An arginine at the end of a helix is the most distinctive residue of this site on an archaeal exosome protein. Its long side chain offers both a positive charge and a surface to lie against, and it adjoins a nonpolar patch formed by two helices and bordered by acidic residues.

Target sequence: MGLHSVSWSVNVSALDQMKLIEDSLKWIAGEKSSIEITKDKSFHGAKQYYIEAKNNNKKDSQKSLERLGEEVLREILELGVQTRVDDNKFFHIRLELSELVRGEVSLANEKTVSSTVKGKFKIESYPGDSTIKVISNLIEELIDSAK

The starting design, an 88-residue minibinder: NDDDDDDDDDDDELIKIQKRLLEALEGPKMKKQIKRMRKSPNPRAKFIVDEFEESVENLKELIEKGELTLEELKSSEKFYKDVMLKDQ

Co-folded model of the target and the binder:
């Protein structure tokens, strides 16, 4: 069927970059997304924040997935969608923060040493439908539309 | 070892990284990159430059007030480099 909602989140150190990072999350999650910032205690003197952009609009959530771009969407299909879908019908993506701030989307991998941005899409499916098939078909549709 | 460990070195390193960071953020290499990004047809590049210039002024104020730790300065240096200069 499609996507119900999306959230994008990141843990960062507090400096002036907060505004750039916040705007980057709004860009990928959608302009109408809600931003929440949670201040965390640091044992090492550096202040840390958890920033989360949430969007509960189905159309905006699909546009958020579309913003990954054709090349990243193809990469996700090649790497395997099933490893990114959990038991609660969430589809998970991790991006490199510095690329996202630059307006570019790059999947994070095990070698990524910088902060990562975590995307979490709630899959909308009927009972009996494969969530993996739903999200795979959606990604294929988005790739075909990018032509 | 414990008494004289790196307290003076940490202050010295703090001053060094503050100077290096400001020189990088306002130097000719960064100015060339800003000019290139402002000519980009991508509106995201223009937005990044506008926010970068504002952020640099805030960072300079924090440095003058002595409100940044060494870790925050290192993290900031890495972030600005990765965002602004990665394609150099």
């Amino acid at each position: 069927m499609g996507l119900h909602s999306v959230s994008w989140s990141v843990n960062v150190s507090a400096l002036d970059q907060m505004k750039l990072i916040e705007d980057s999350l709004k860009w990928i999650a959608g302009e109408k997304s809600s931003i929440e910032i949670t201040k965390d205690k640091s044992f090492h003197g550096a202040k840390q924040y958890y920033i989360e952009a949430k969007n509960n609009n189905k159309k905006d959530s699909q546009k958020s997935l579309e913003r990954l771009g054709e090349e990243v969407l193809r990469e996700i299909l090649e790497l395997g969608v099933q490893t990114r879908v959990d038991d609660n019908k969430f589809f998970h993506i991790r991006l490199e923060l510095s690329e996202l701030v630059r307006g570019e989307v790059s999947l994070a991998n095990e070698k990524t040493v910088s902060s990562t941005v975590k995307g979490k899409f709630k899959i909308e499916s009927y009972p009996g439908d494969s969530t993996i098939k739903v999200i795979s078909n959606l990604i294929e549709e988005l790739i075909d539309s990018a032509k | 070892n414990d008494d004289d460990d790196d307290d003076d070195d940490d202050d010295d390193e703090l001053i060094k990284i503050q100077k290096r960071l400001l020189e990088a953020l306002e130097g000719p290499k960064m100015k060339k990159q800003i000019k290139r990004m402002r000519k980009s047809p991508n509106p995201r590049a223009k937005f990044i430059v506008d926010e970068f210039e504002e952020s640099v002024e805030n960072l300079k104020e924090l440095i003058e007030k002595g409100e940044l730790t060494l870790e925050e300065l290192k993290s900031s240096e890495k972030f600005y480099k990765d965002v602004m200069l990665k394609d150099q």

All structures and effects described here are predictions from a model, and none has been checked by experiment.

The binder starts out engaging the site mainly through its third and fourth helices. On helix 3, Arg44 and Ile48 lie against that arginine, target Arg102. On helix 4, Phe79 meets target Gln17, Ile21, Leu97 and Val101. Each candidate below is an edited copy of the parent sequence, meaning the best binder so far, and is compared with it.

## Candidate 1: Leu59 and Glu71

With threonine in place of Leu59 and glutamine in place of Glu71, predicted binding is unchanged. Both positions are peripheral here. On helix 3, Thr59 grazes target Leu15 where leucine had no lasting partner, and on helix 4, Gln71 gives up faint contact with target His44 and Ala46. Neither edit is kept.

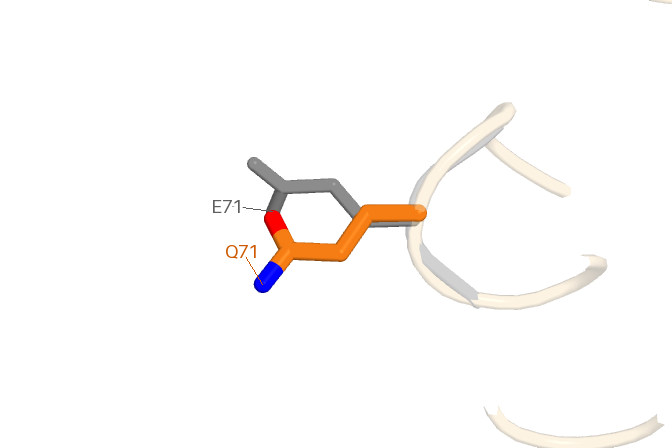
Glutamine in place of Glu71, with the old binder overlaid on the new pose; old side chains are gray, new ones orange and target residues blue, though none is near enough to appear here. Throughout, dashed lines are the polar contacts of just the one model drawn; a bond that most other predictions lack is treated as absent in the text.

## Candidate 2: Asp87

Serine in place of Asp87, on helix 4, makes no real difference to predicted binding. The aspartate only brushes target Arg102, and serine loses even that. The opposite charges apparently contribute little in this pose, and the parent sequence stands.

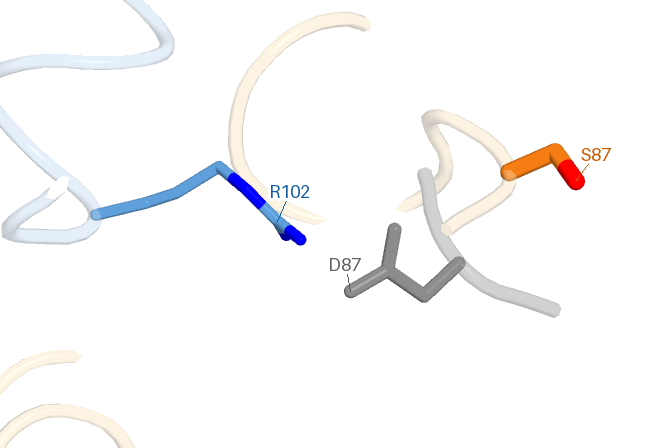
Serine in place of Asp87, beside target Arg102.

## Candidate 3: Asp87

Leucine in place of Asp87 also leaves expected affinity where it was. Leucine does rest against target Arg102, and helix 4 makes new contacts, but others lapse, including that of binder Phe79 with target Ile21. Gains and losses may cancel, and Asp87 stays.

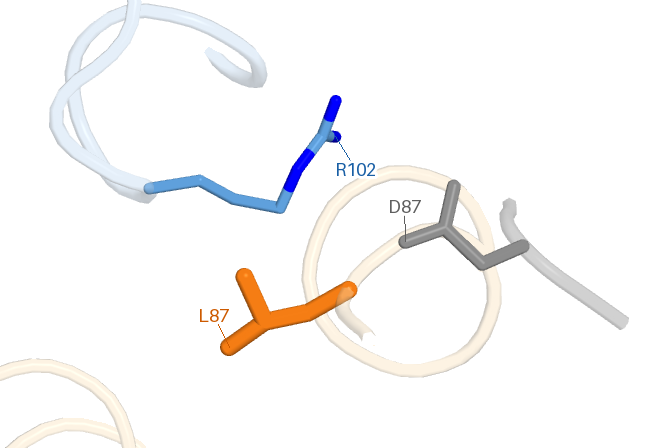
Leucine in place of Asp87 near target Arg102, with the old binder overlaid on the new pose.

## Candidate 4: Leu62

Tyrosine in place of Leu62 improves predicted binding. The leucine, on helix 3, has no consistent contact with the target, whereas the longer tyrosine lies against target Asp16. A ring with a polar tip plausibly suits this exposed, charged edge. Elsewhere, binder Arg44 gains contact with target Trp27, and binder Glu72 leaves target Leu15. This candidate becomes the parent sequence.

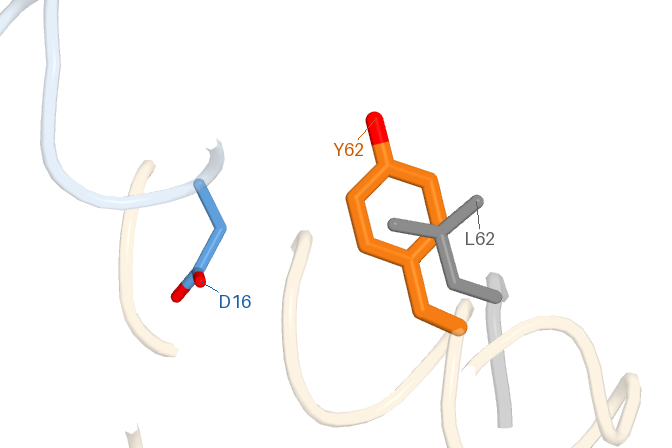
Tyrosine in place of Leu62 near target Asp16, with the old binder superimposed on the new pose.

## Candidate 5: Arg44 and Ala45

Valine in place of Arg44, together with threonine in place of Ala45, is expected to reduce affinity greatly. In the parent sequence, Arg44 hydrogen-bonds to the backbone of target Asp23 and lies along target Trp27 and Gly103, while Ala45 skims target Arg102. The candidate cannot be placed reliably on the target, so its contacts are unknown. Adjacent beta-branched residues may destabilize helix 3. Both edits are dropped.

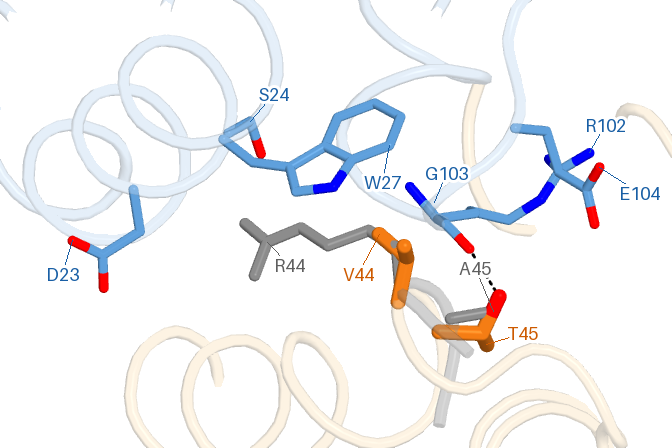
Valine in place of Arg44 and threonine in place of Ala45, with target residues including Asp23, Trp27, Arg102 and Gly103.

## Candidate 6: Ser76 and Phe79

With aspartate in place of Ser76 and tyrosine in place of Phe79, predicted binding is sharply reduced, and no trustworthy pose emerges. Ser76 hydrogen-bonds to target Asp16, so an aspartate would set acid against acid. Phe79 sits among target Gln17, Leu20, Leu97 and Val101, largely nonpolar surroundings in which a hydroxyl could be costly to bury. Either helix 4 edit might be responsible, and neither is retained.

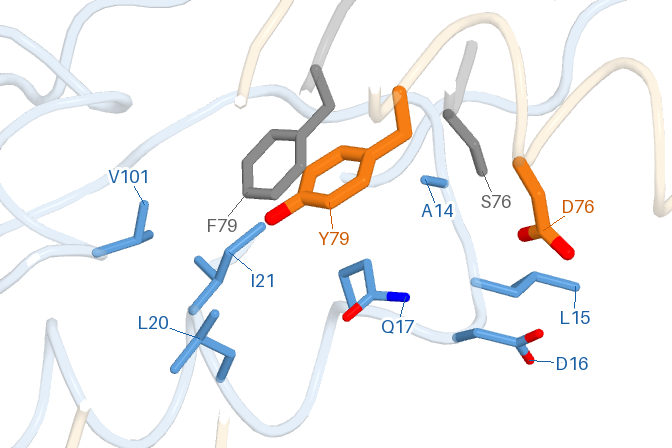
Aspartate in place of Ser76 and tyrosine in place of Phe79, with target residues including Asp16, Gln17, Leu20 and Val101.

## Candidate 7: Arg44 and Lys86

Glutamine in place of Arg44 and methionine in place of Lys86 reduce predicted binding. Gln44 stays against target Trp27 and Gly103, but hydrogen-bonds to Trp27 instead of the target's Asp23 backbone. On helix 4, Met86 loses the lysine's slight contacts, which include target Glu96 and Glu99. Removing positive charge near these acids may matter, though the edits cannot be separated. Both are discarded.

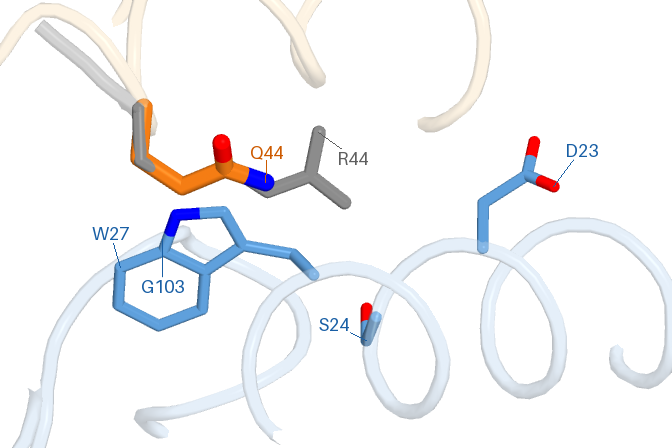
Glutamine in place of Arg44, among target Asp23, Ser24, Trp27 and Gly103.

## Candidate 8: Asp82

Alanine in place of Asp82 leaves predicted binding unchanged. Either side chain at this helix 4 position only grazes the target around Ser98 and Arg102. The binder shifts, so that its Arg44 trades contact with target Trp27 for hydrogen bonds to target Ser24 and the Val101 backbone. The new arrangement seems about as favorable as the old, and the edit is not adopted.

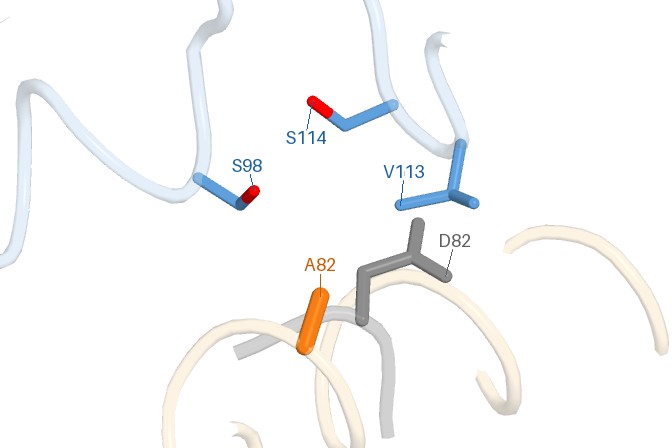
Alanine in place of Asp82, near target Ser98, Val113 and Ser114.

## Candidate 9: Met37

With aspartate in place of Met37, on helix 2, expected affinity holds steady. Methionine's marginal contact with target Val101 disappears, and the binder moves much as in candidate 8. The interface appears to depend little on this side chain, and the parent sequence remains as it is.

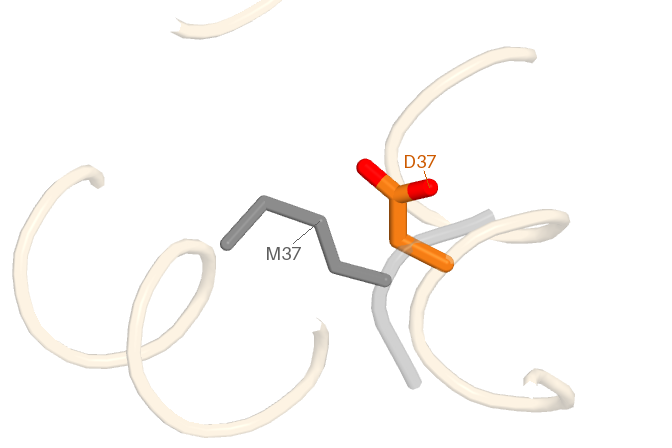
Aspartate in place of Met37, with the old binder overlaid on the new pose and no target residue close enough to show.

## Candidate 10: Arg44 and Phe52

Lysine in place of Arg44, combined with asparagine in place of Phe52, greatly reduces predicted binding and leaves the pose uncertain. Lysine keeps the charge but lacks the flat guanidinium group that can lie against a ring such as target Trp27. Phe52, also on helix 3, covers target Leu20, a job for which small, polar asparagine is poorly suited. Either loss could explain the result, and the pair is rejected.

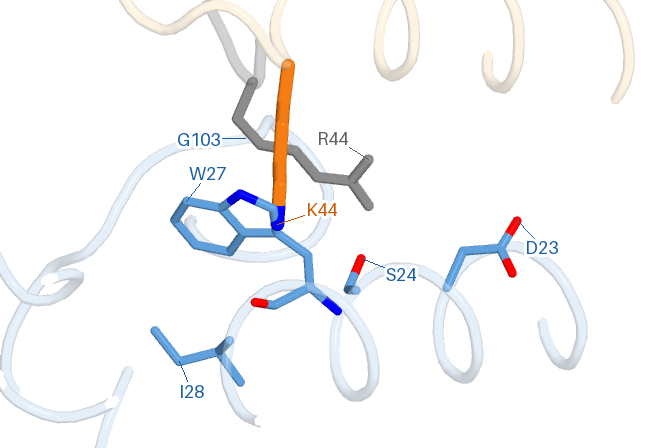
Lysine in place of Arg44, overlaid on the earlier design's pose, with target Asp23, Ser24, Trp27, Ile28 and Gly103.

## Candidate 11: Ser40 and Asn42

Arginine in place of Ser40 and glycine in place of Asn42 are expected to reduce affinity. Both lie in the loop before helix 3. Where serine had no regular partner, Arg40 forms a salt bridge with target Glu104 and a hydrogen bond to the backbone of target Arg102. Gly42, however, loses the asparagine's hydrogen bond to the backbone of target Gly103. That loss, or a floppier loop, may outweigh the gains, and the original loop is kept.

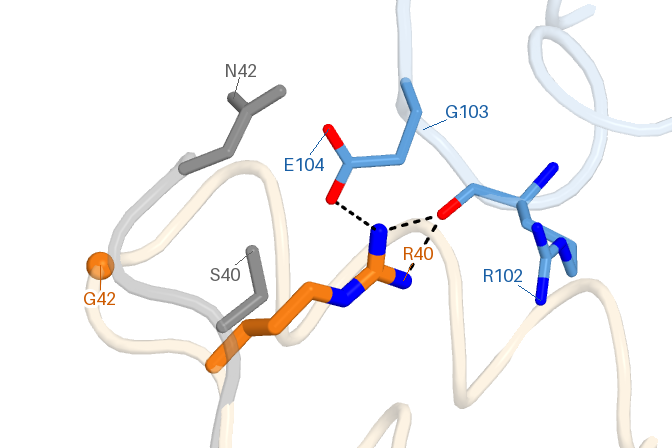
Arginine in place of Ser40 and glycine in place of Asn42, beside target Arg102, Gly103 and Glu104.

## Candidate 12: Asp82

With proline in place of Asp82, predicted binding is reduced. Proline makes fuller contact with target Ser98 than aspartate does, so the contacts do not explain the decline. Since alanine is tolerated here, the likelier cause is strain in helix 4, where proline cannot donate a backbone hydrogen bond. Asp82 stays.

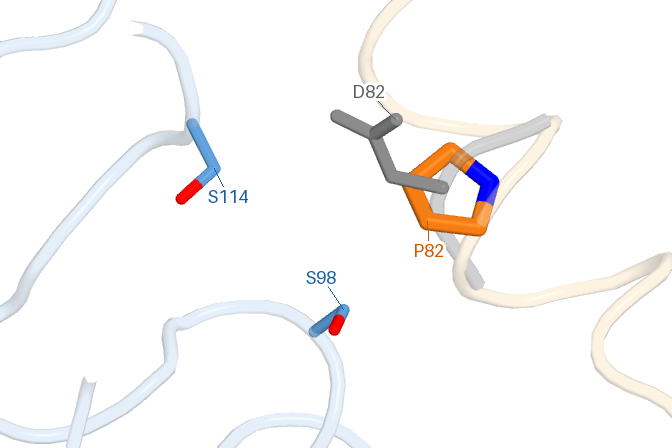
Proline in place of Asp82, next to target Ser98 and Ser114.

## Candidate 13: Leu59

Alanine in place of Leu59 has no appreciable effect on predicted binding. In the current parent sequence the leucine leans on target Asp16, whereas alanine just reaches target Leu15. The binder resettles, bringing its Phe47 against target Leu20, which may help compensate. The edit is not carried forward.

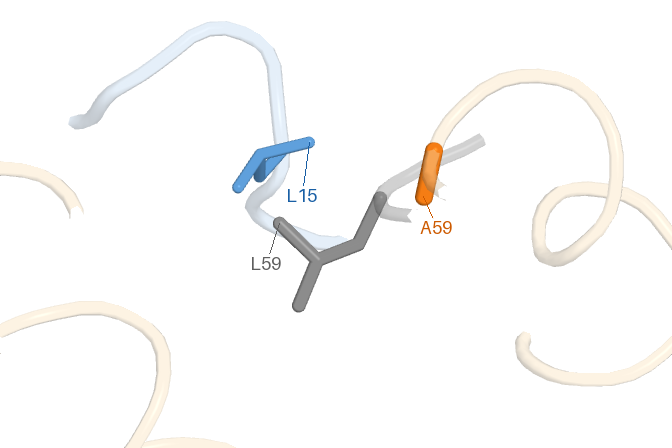
Alanine in place of Leu59 near target Leu15, with the old binder superimposed on the new pose.

## Candidate 14: Val83

Phenylalanine in place of Val83 is expected to reduce affinity severely. This helix 4 valine fits against target Ser98 and Arg102, and its backbone hydrogen-bonds to that arginine. No dependable pose is found for the candidate. With the backbone so close to the target, there is probably no room for an aromatic ring. Valine is retained.

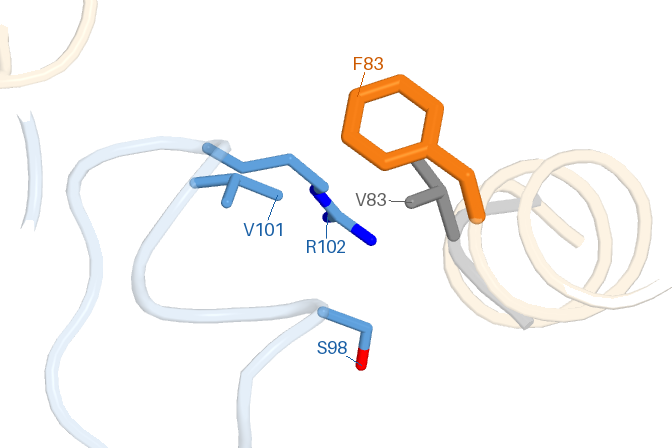
Phenylalanine in place of Val83, with target Ser98, Val101 and Arg102.

## Candidate 15: Lys86

With arginine in place of Lys86, predicted binding is unchanged. Arginine turns the lysine's glancing contacts into a salt bridge with target Glu99 and close contact with target Arg102. However, the pose shifts, and contacts with target Trp27 and Gln17 are lost. Exposed salt bridges often add little because water competes for both partners, which may apply here. Lys86 stays.

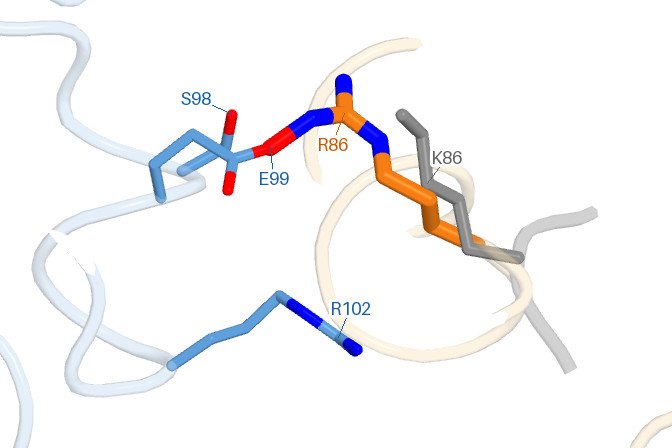
Arginine in place of Lys86 near target Ser98, Glu99 and Arg102, with the old binder overlaid on the new pose.

## Candidate 16: Arg44 and Ser75

Glycine in place of Arg44 and aspartate in place of Ser75 greatly improve predicted binding. Gly44 loses the hydrogen bond to the backbone of target Asp23 and scarcely reaches target Trp27 and Gly103. Nearby binder residues gain partners: Phe47 now lies against target Trp27 and Glu31, and Asn42 hydrogen-bonds to target Glu104. On helix 4, Asp75 preserves serine's hydrogen bond to target Ser13, while binder Val83 loses its backbone bond to target Arg102.

Removing the side chain at position 44 may make room for its neighbors in a way that valine, glutamine and lysine do not. Every edit there comes paired with another, however, so the benefit could also belong to Asp75. Both edits enter the parent sequence.

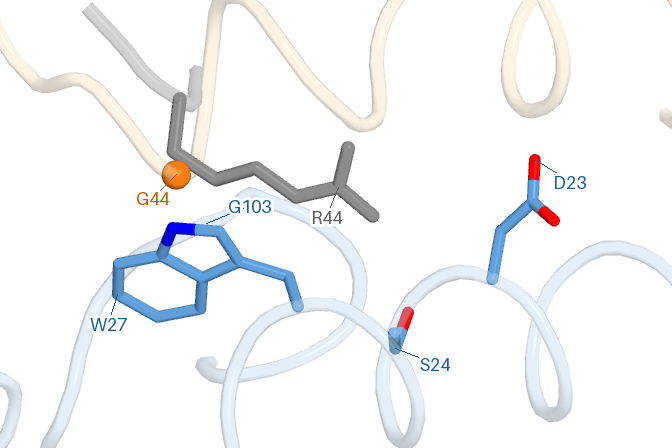
Glycine in place of Arg44, with target Asp23, Ser24, Trp27 and Gly103.

## Candidate 17: Glu51 and Phe79

With methionine in place of Glu51 and leucine in place of Phe79, predicted binding is greatly reduced. On helix 3, Met51 keeps the glutamate's contacts with target Lys19, Leu20 and Asp23, while removing a negative charge close to Asp23. Leu79 retains target Gln17 and Leu97 and adds Ser98, but no longer reaches Leu20 or Val101. Poorer filling of the nonpolar patch is a plausible cause, though it is not tested alone. Neither edit is kept.

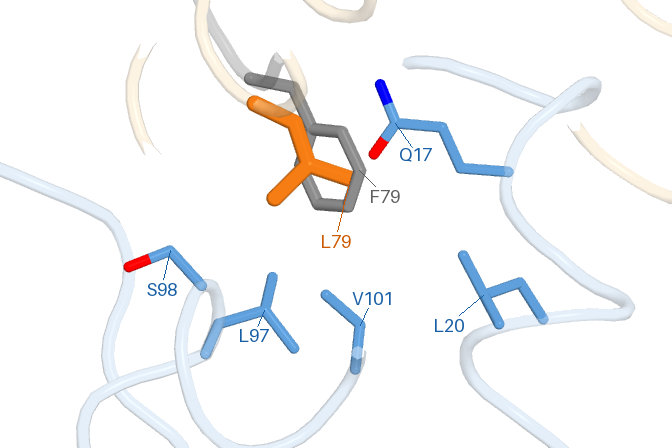
Leucine in place of Phe79, among target Gln17, Leu20, Leu97, Ser98 and Val101.

## Candidate 18: Glu51 and Phe52

Phenylalanine in place of Glu51, alongside methionine in place of Phe52, is expected to reduce affinity. Phe51 still meets target Asp23 but loses Lys19 and Leu20. Met52 keeps contact with target Leu20 and adds Val101, while binder Val83 parts from target Ser98. A flexible methionine may support the interface less well than a rigid ring, but the contacts do not single out either edit. The parent sequence stands.

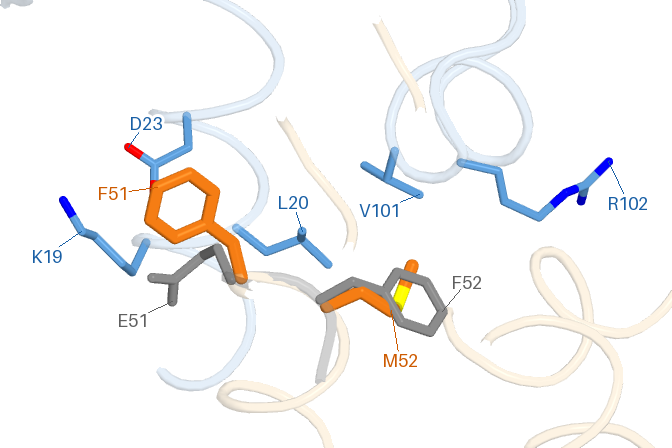
Phenylalanine in place of Glu51 and methionine in place of Phe52, with target Lys19, Leu20, Asp23, Val101 and Arg102.

## Candidate 19: Gln33 and Glu51

Leucine in place of Gln33 and proline in place of Glu51 are expected to enhance affinity. On helix 2, Leu33 stays against target Arg102 without glutamine's hydrogen bond. Pro51 contacts only target Asp23 and carries no charge to repel it. Binder Ile48, Asp75 and Phe79 gain close contact with target Gly103, Ser13 and Ala14, respectively.

Relief of repulsion may help, but candidates 17 and 18 also remove that charge and fare poorly. The difference could lie in their accompanying edits, in proline's compactness, or in leucine suiting the arginine's hydrocarbon stem. Both edits are carried forward, with the credit unresolved.

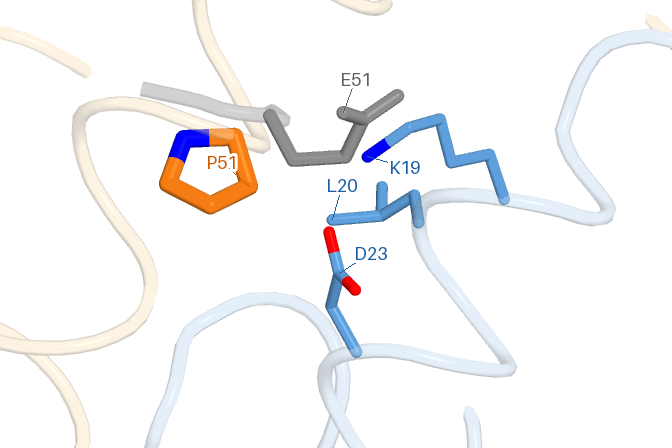
Proline in place of Glu51, beside target Lys19, Leu20 and Asp23.

## What the target wants

Candidate 19 is the best design overall, with a confidently modelled interface and predicted binding greatly improved over the start. It carries Leu33, Gly44, Pro51, Tyr62 and Asp75.

Final sequence: NDDDDDDDDDDDELIKIQKRLLEALEGPKMKKLIKRMRKSPNPGAKFIVDPFEESVENLKEYIEKGELTLEELKDSEKFYKDVMLKDQ

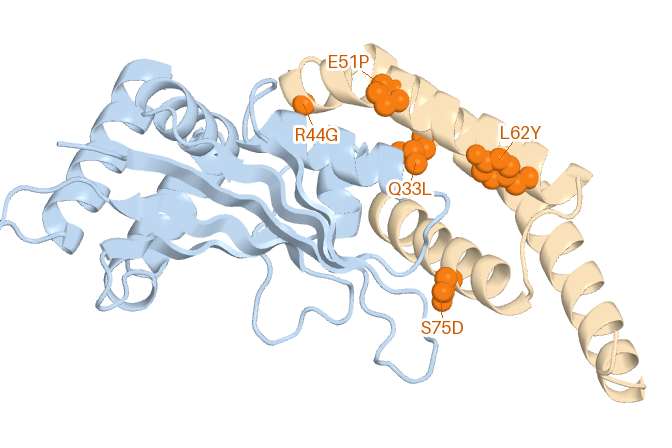
The whole final complex, with the target pale blue, the binder pale orange and side chains that differ from the start as orange spheres.

The predictions favor a closely fitted nonpolar center. Binder Phe79 covers target Leu20, Ile21 and Val101, and binder Phe52 joins it at Leu20. Every candidate that replaces either ring has reduced predicted binding, though always with a second edit present. Binder position 83 appears to need a compact side chain such as valine. Target Arg102 is surrounded by binder Leu33, Met37, Ile48 and Val83, with binder Asp87 pairing with its charge.

At the rim, the predictions favor tyrosine at binder position 62 against target Asp16, the only gain traced to a single edit. The best design also keeps hydrogen bonds from binder Ser76 to target Asp16 and from binder Asn42 to target Glu104. Binder Gly44 with Asp75 is favored as a pair, in a pose that brings Phe47 onto target Trp27, and so is binder Leu33 with Pro51.

On the binder, the predictions argue against a bulky ring at position 83 and proline at 82. More tentatively, they disfavor an acid at 76, a polar group at 52 or 79, glycine at 42, and beta-branched residues at both 44 and 45. Extra contacts from positions 86 or 87 leave expected affinity unchanged, so the predictions favor preserving the central fit over adding contacts at that edge.